How does a binder grip a surface where oily side chains sit close to a cluster of acids? Hydrophobic groups favor being covered, while charged groups give up their water reluctantly unless they find a partner. This site on a NUDIX hydrolase from the Terrabacteria group has both, and the binder facing it is a nanobody.

Target sequence: MTVRCIMVFLYKWQNGEPRYLLLKRNPKLGGYWQPVTGFIDEPETNRHAALRELTEETGIEEYERVTDPNHYFFFDMNGTSCSVSVLAVEVTDPPEIEISFEHTECKWLSYEEARQTLYWENNVETLDKLHQQLLAQGKH

Starting nanobody: QVQLQESGGGLVQAGGSLRLSCAVSGIDLLLLKMYWYRQAPGKQRELVAIIAYKGKTRYADSAKGRFTISRDNTKNTVYLQMDNLKPEDTAVYYCNARGSWTEYWGQGTQVTVSS

The two are predicted to dock like this:
Amino acid sequence: MTVRCIMVFLYKWQNGEPRYLLLKRNPKLGGYWQPVTGFIDEPETNRHAALRELTEETGIEEYERVTDPNHYFFFDMNGTSCSVSVLAVEVTDPPEIEISFEHTECKWLSYEEARQTLYWENNVETLDKLHQQLLAQGKH
Amino acid sequence: QVQLQESGGGLVQAGGSLRLSCAVSGIDLLLLKMYWYRQAPGKQRELVAIIAYKGKTRYADSAKGRFTISRDNTKNTVYLQMDNLKPEDTAVYYCNARGSWTEYWGQGTQVTVSS
Repeated sequence: MTVRCIMVFLYKWQNGEPRYLLLKRNPKLGGYWQPVTGFIDEPETNRHAALRELTEETGIEEYERVTDPNHYFFFDMNGTSCSVSVLAVEVTDPPEIEISFEHTECKWLSYEEARQTLYWENNVETLDKLHQQLLAQGKH
Repeated sequence: QVQLQESGGGLVQAGGSLRLSCAVSGIDLLLLKMYWYRQAPGKQRELVAIIAYKGKTRYADSAKGRFTISRDNTKNTVYLQMDNLKPEDTAVYYCNARGSWTEYWGQGTQVTVSS
């Protein structure tokens, strides 16, 4: 049985470079830094789940575009296989982030800072792929 | 360790009401998104209701207008108020909690609606 999950990198352009939002998990939930994550609530699509989780975890309701880095991965969640679909969401001049109780902090970080801050290697690998894609495309 | 325990199921006549409870132990309820699912015999488990971190609720179409999910953080308990029950609501109802790349399930409580 495979549980479906979503990972969302929220980013903005600052001085020609993307900056990424990371959230720190409540210590009771692991205390590590991650992008927006959550479960896909059937029957919603990956895109719908990503945007819903984004709003629930950050309060963001408006965005410029959704970017698909064509990346997914699997991990084991206590004997249950979990598939993680990845999307990225661009914002312009976002409002103050309103974190949920699942998290205790948030930060807008450069690629290098985010790379050093992320706890899970699969998150780092995903960030690397997304970052290269964004640099190749450039700011719109 | 996190445990979810449902209660409040039973036999009820069509048109009646029941309130299900899900007591959560081992973690603060505020840290979780809480779900109710149900499974009728021979059918797939289906979502009934969700209550998210800040109390925002969502309902399956079959539950809208009849069921209400709520929580009491002081009792660390989630509720499902079910009104105007129909025979097709007969199922085992499960409490489900999600957070931190983990998922917790209760053992379920039987609801039987007679015509």

The structures here are computed rather than measured, so every effect on binding is a prediction. Residues are numbered sequentially along each chain, with no antibody numbering scheme. Each candidate is built on and compared with the current lead, the best design so far.

Q: Does Arg98Leu, in the nanobody's CDR3 loop, raise binding?

A: It doesn't; it lowers predicted binding. The swap trades a positive charge for a hydrophobic branch, but neither this candidate nor the starting design docks reliably, so contacts cannot explain the loss.

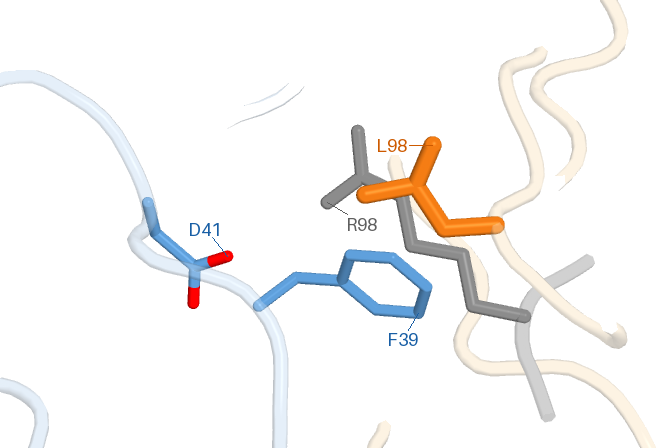
Arg98Leu near target Phe39 and Asp41, with the old side chain gray, the new one orange and target residues blue. Only one of the repeated predictions is pictured each time, with dashes for its possible hydrogen bonds; the text goes by what most predictions agree on, which may be fewer bonds.

Q: Is binding worse or better with Ser100Gly and Trp101Tyr, both in CDR3?

A: Neither; predicted binding is about the same. The model does now place the nanobody, with Gly100 grazing target Arg25 and Tyr101 resting against target Phe75. The starting design remains the current lead.

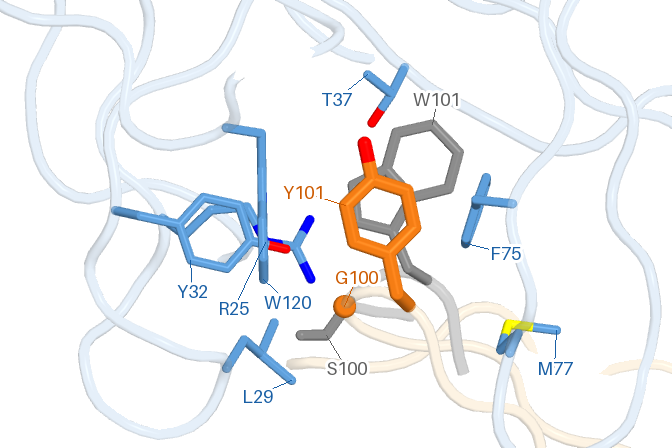
Ser100Gly and Trp101Tyr, with target residues including Arg25, Thr37 and Phe75.

Q: Is Ser100Gly with Trp101Phe an upgrade?

A: Yes, a predicted upgrade. The backbone of Gly100 hydrogen-bonds to target Glu102, and binder Phe101 settles among target Cys5, Thr37, Phe75 and Val84. Only a hydroxyl separates this candidate from the previous one, which suggests that this largely hydrophobic pocket prefers a plain ring. Both swaps carry forward.

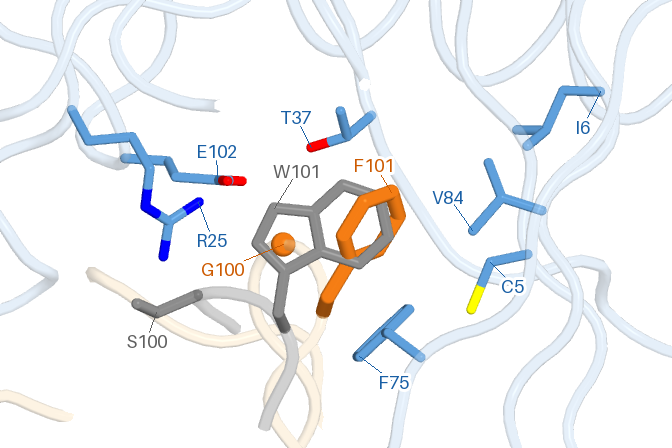
Ser100Gly and Trp101Phe, with target residues including Cys5, Thr37, Phe75, Val84 and Glu102.

Q: What verdict would you give Ile27Val in CDR1 together with Gly100Val?

A: Strongly unfavorable; computed binding falls a long way. In the current lead, Ile27 only brushes target Leu29, while Gly100 makes its backbone bond to target Glu102. The candidate has no dependable placement. Valine may crowd the loop or forbid a bend that glycine allows, though the two swaps are not separated.

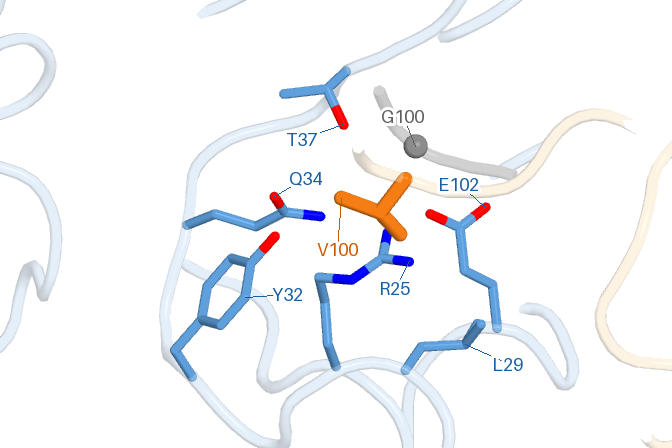
Gly100Val laid onto the earlier design's pose, near target Arg25, Thr37 and Glu102.

Q: What would you expect from Tyr35His in CDR1 plus Gly100Ile?

A: Expect much weaker binding. Before the swaps, Tyr35 lies against target Asp41 and hydrogen-bonds to it, and Gly100 bonds to target Glu102. Afterward, the model cannot settle on a complex. Another branched residue at binder position 100 is a plausible culprit, but losing the tyrosine could matter too.

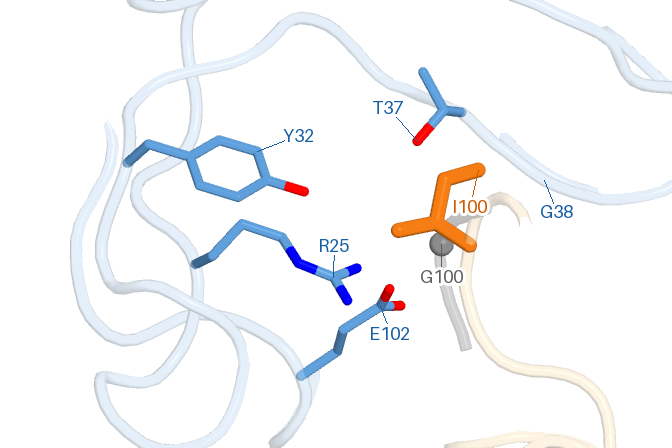
Gly100Ile, with target residues including Arg25, Gly38 and Glu102.

Q: Does Phe101Ser in the binder raise binding?

A: It doesn't; predicted binding drops sharply. Phenylalanine touches target Cys5, Thr37, Phe75 and Val84, whereas the serine version has no reliable docking. A small polar side chain cannot cover the same surface, so this single swap points to the ring as an anchor.

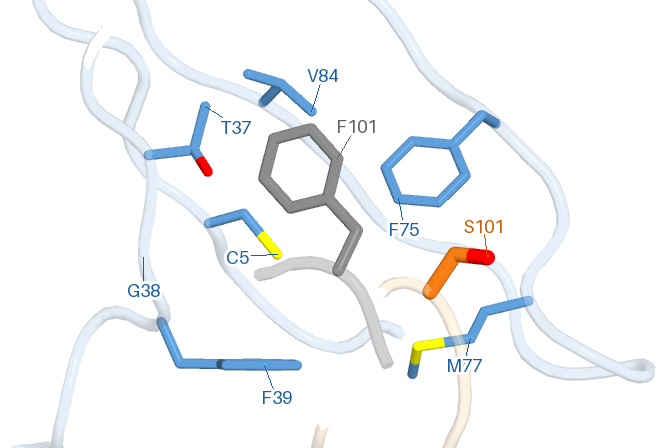
Binder Phe101Ser, with target residues including Cys5, Thr37, Phe75 and Val84.

Q: Is binding worse or better with Arg98Ile?

A: Far worse, by prediction. Arg98 leans on target Phe39 and forms a salt bridge with target Asp41; with isoleucine, the nanobody's placement becomes uncertain. Leucine also loses here, so the position seems to prefer a long, positive side chain to a branched hydrophobic one.

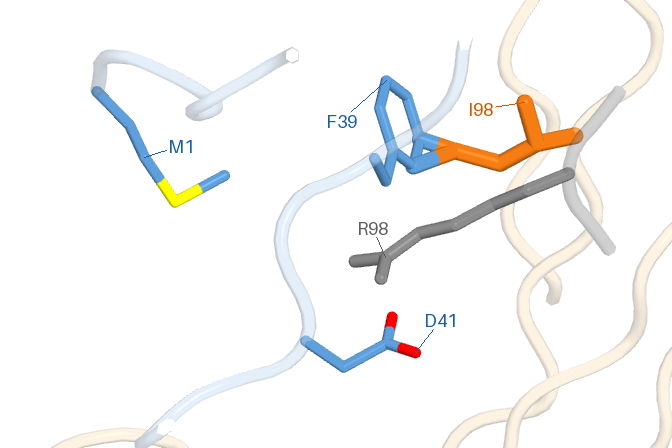
Arg98Ile beside target Met1, Phe39 and Asp41.

Q: Is Gly99Thr, in CDR3, an upgrade?

A: Yes, the model rates it an upgrade. Glycine scarcely reaches target Arg25 and Glu102, while threonine hydrogen-bonds to both. Its hydroxyl can donate and accept, which probably suits this oppositely charged pair. Binder Phe101 also gains contact with target Ile6. Thr99 joins the current lead.

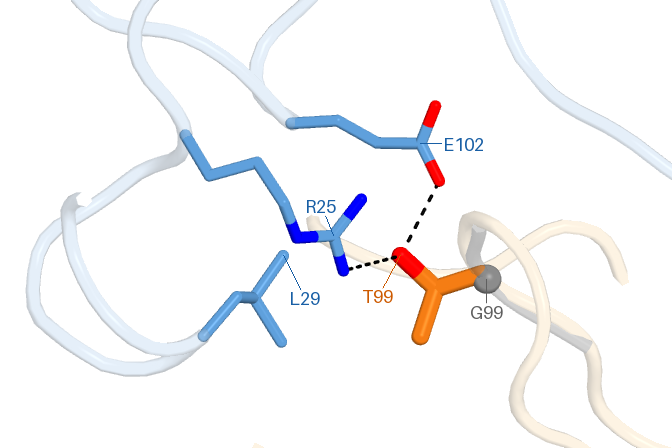
Gly99Thr beside target Arg25, Leu29 and Glu102.

Q: What is your verdict on Leu32Tyr in CDR1 with Arg98Lys?

A: Favorable; predicted binding goes up. Leu32 has no consistent partner, but the larger tyrosine reaches target Leu29. Lys98 keeps both the positive charge and the contact with target Phe39. Elsewhere, binder Lys33 loses a salt bridge to target Asp41. The new packing may outweigh that loss, although neither swap is tested alone. Both are kept.

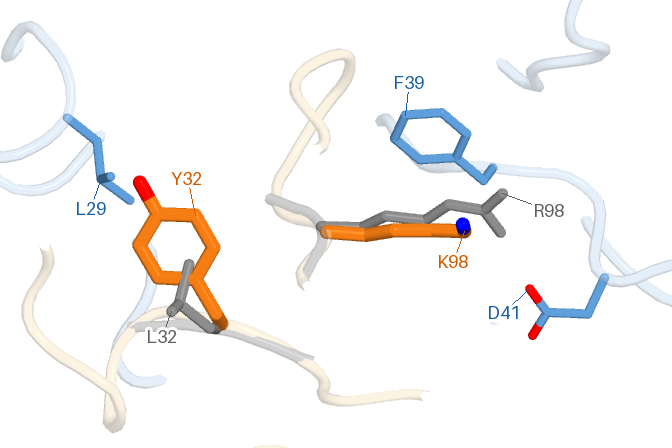
Leu32Tyr and Arg98Lys, with target Leu29, Phe39 and Asp41.

Q: What would you expect from Tyr53Thr in CDR2 and Glu103Gln in CDR3?

A: Expect stronger binding, probably. Tyr53 presses against target Ser100 and Glu102, while threonine only skims that loop, and binder Lys54 gains contact with target Ser100. Gln103 touches target Phe39 and Met77 just as glutamate does. Shedding a negative charge may help at an acidic site, but the contacts offer no clear explanation. Both swaps carry forward.

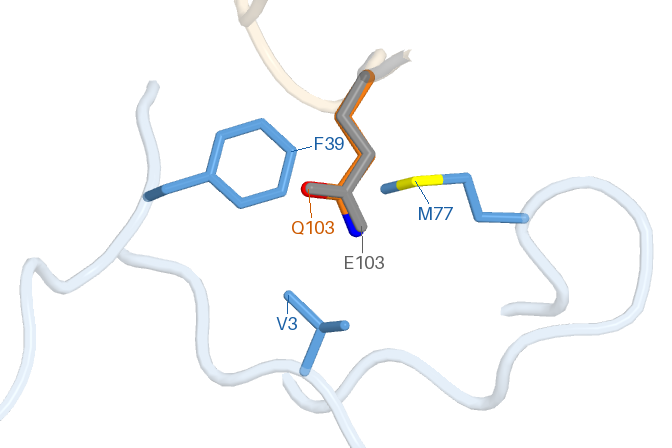
Glu103Gln beside target Val3, Phe39 and Met77.

Q: Do Thr99Asp and Phe101Tyr in the binder raise binding?

A: They don't; they lower modeled binding greatly. Asp99 replaces threonine's hydrogen bonds with a salt bridge to target Arg25, but brings its negative charge close to target Glu102. Tyr101 hydrogen-bonds to the backbone of target Ile6, yet loses packing against target Ile6, Met7 and Gly38. Charge repulsion, a poorly seated ring or both could be responsible.

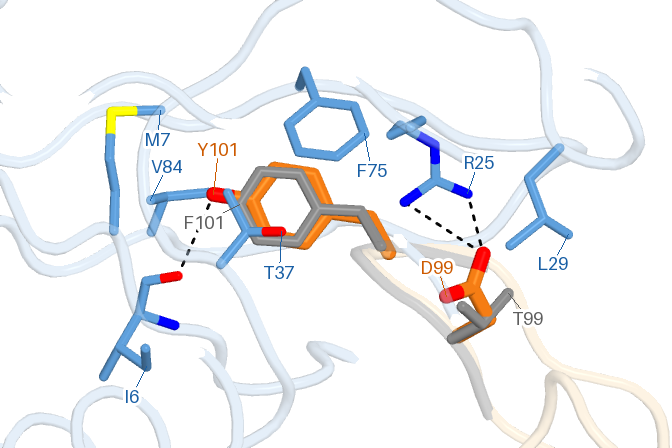
Binder Thr99Asp and Phe101Tyr, with target residues including Ile6, Met7, Arg25 and Phe75.

Q: Is binding worse or better with Ile50Lys in CDR2 and Thr102Val in CDR3?

A: Neither; the prediction is essentially unchanged. Ile50 rests against target Asp41, whereas lysine forms salt bridges with target Asp41 and Glu56, close to the like charge of target Arg52. Binder position 102 only grazes target Phe39 and Met77 either way.

Elsewhere, binder Lys33 gains bridges to target Glu57 and Glu102, and Lys54 bonds to the backbone of target Ile99, but Arg58 loses its bridge to target Asp41. Repulsion and the cost of shedding water may cancel the gains. The current lead stands.

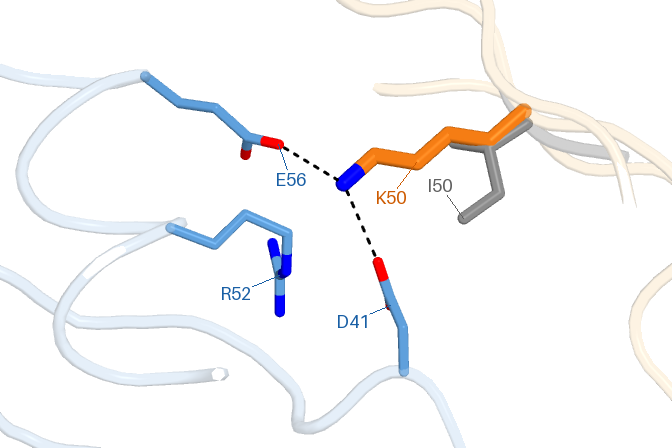
Ile50Lys beside target Asp41, Arg52 and Glu56.

Q: Is Leu30Ile in CDR1, paired with Thr102Val, an upgrade?

A: No, more of a sidegrade in predicted binding. Light touches become fuller contacts, Ile30 with target Phe101 and Val102 with target Met77, and binder Lys54 again bonds to the backbone of target Ile99. These additions apparently count for little, and the candidate is set aside.

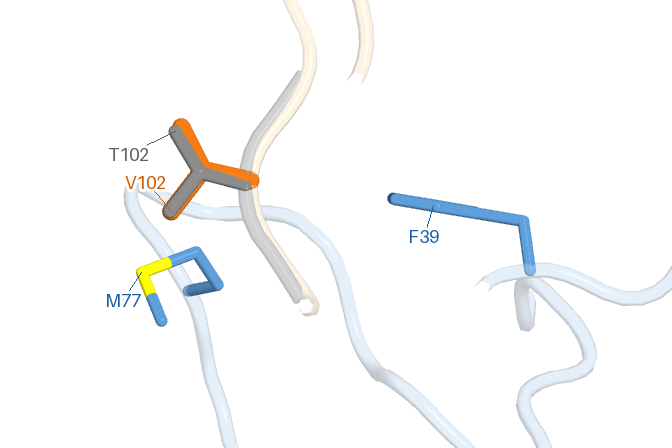
Thr102Val beside target Phe39 and Met77.

Q: What verdict would you give Phe101Thr in the binder?

A: Unfavorable; computed binding goes down. In the current lead, the ring lies against target Cys5, Ile6, Met7, Thr37, Gly38, Phe75 and Val84. Of these, threonine keeps only Cys5 and Phe75. Like serine, it is probably too small and too polar to fill the pocket, and phenylalanine stays.

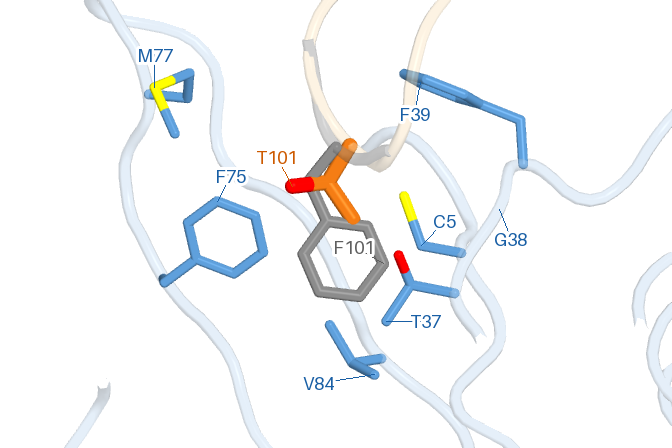
Binder Phe101Thr, with target residues including Cys5, Thr37, Phe75 and Val84.

Q: What would you expect from Lys56Gly in CDR2 with Thr102Val?

A: Expect roughly unchanged binding. Neither lysine nor glycine at binder position 56 holds a lasting contact, and Val102, like threonine, merely brushes target Phe39 and Met77. With so little changing at the interface, a tie makes sense. Neither swap is adopted here.

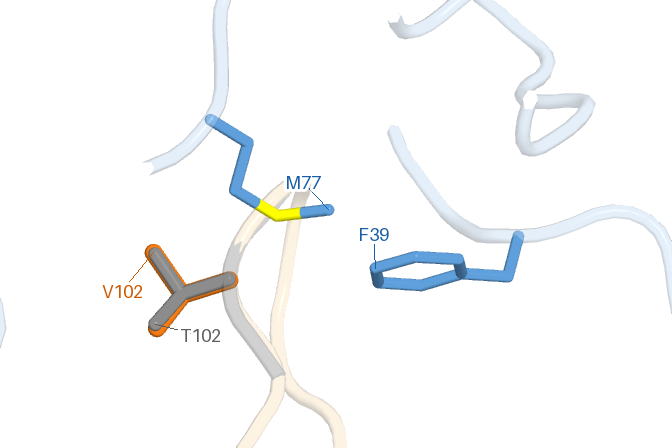
Thr102Val, with target Phe39 and Met77.

Q: Do Ile50Lys and Ala52Thr in CDR2, together with Thr102Val, raise binding?

A: They do, by prediction. Lys50 again trades isoleucine's packing for salt bridges to target Asp41 and Glu56, still close to target Arg52. Ala52 has no regular partner, but threonine reaches target Glu56, and Val102 makes firmer contact with target Met77. Binder Lys33 also gains a bridge to target Glu57, and binder Thr53 settles against target Phe101.

Ile50Lys and Thr102Val give only a tie as a pair, so Ala52Thr makes the difference in their company, perhaps by filling a gap beside the target's acidic helix. Whether it would help alone is untested. All three swaps are kept.

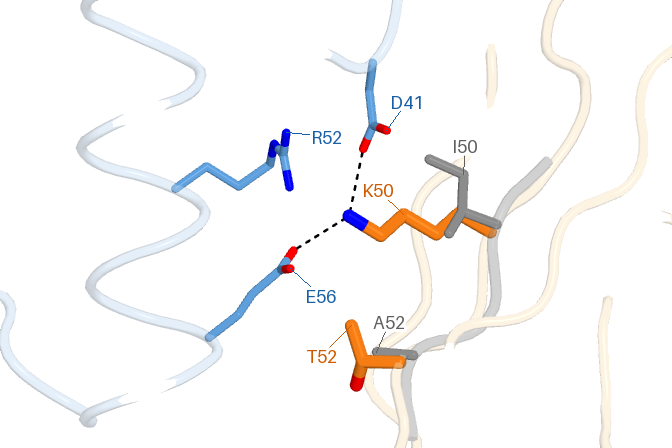
Ile50Lys and Ala52Thr beside target Asp41, Arg52 and Glu56.

This last candidate is the best design overall, with a confidently modeled interface and far better predicted binding than the start. It carries Leu32Tyr, Ile50Lys, Ala52Thr, Tyr53Thr, Arg98Lys, Gly99Thr, Ser100Gly, Trp101Phe, Thr102Val and Glu103Gln.

Final nanobody: QVQLQESGGGLVQAGGSLRLSCAVSGIDLLLYKMYWYRQAPGKQRELVAKITTKGKTRYADSAKGRFTISRDNTKNTVYLQMDNLKPEDTAVYYCNAKTGFVQYWGQGTQVTVSS

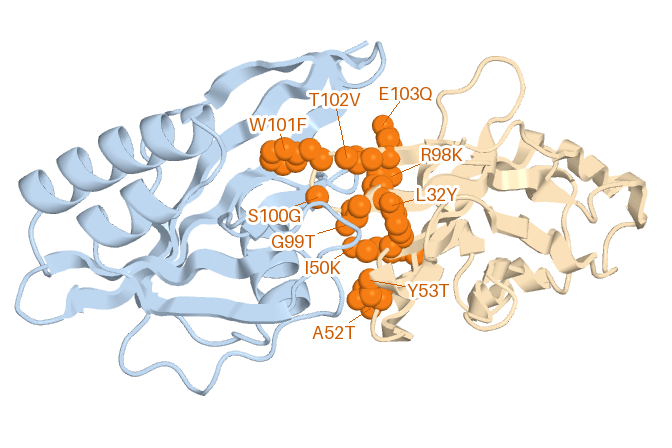
The whole final complex, with the target pale blue, the binder pale orange and the side chains that differ from the start as orange spheres.

For this target, the predictions favor a binder that fills the hydrophobic pocket and offers partners to the charges nearby. The clearest preference is for phenylalanine at binder position 101, seated among target Cys5, Ile6, Met7, Thr37, Phe75 and Val84. Just before it, they favor glycine at 100, a threonine at 99 that bonds to target Arg25 and Glu102, and a long, positive side chain at 98 lying on target Phe39.

Beyond CDR3, the favored design covers target Leu29 with binder Tyr32 and hydrogen-bonds to target Asp41 through binder Tyr35. Binder Lys33, Lys50 and Arg58 pair with the acidic patch of target Asp41, Glu53, Glu56 and Glu57. Extra salt bridges do not guarantee a predicted gain, though: the design with Lys50 pulls ahead only once Thr52 is added.

The predictions argue against small polar residues at binder position 101 and branched hydrophobic ones at 98, and tyrosine at 101 trails phenylalanine. Branched side chains at 100 and an acid at 99 also look risky, although each is tried only alongside another swap.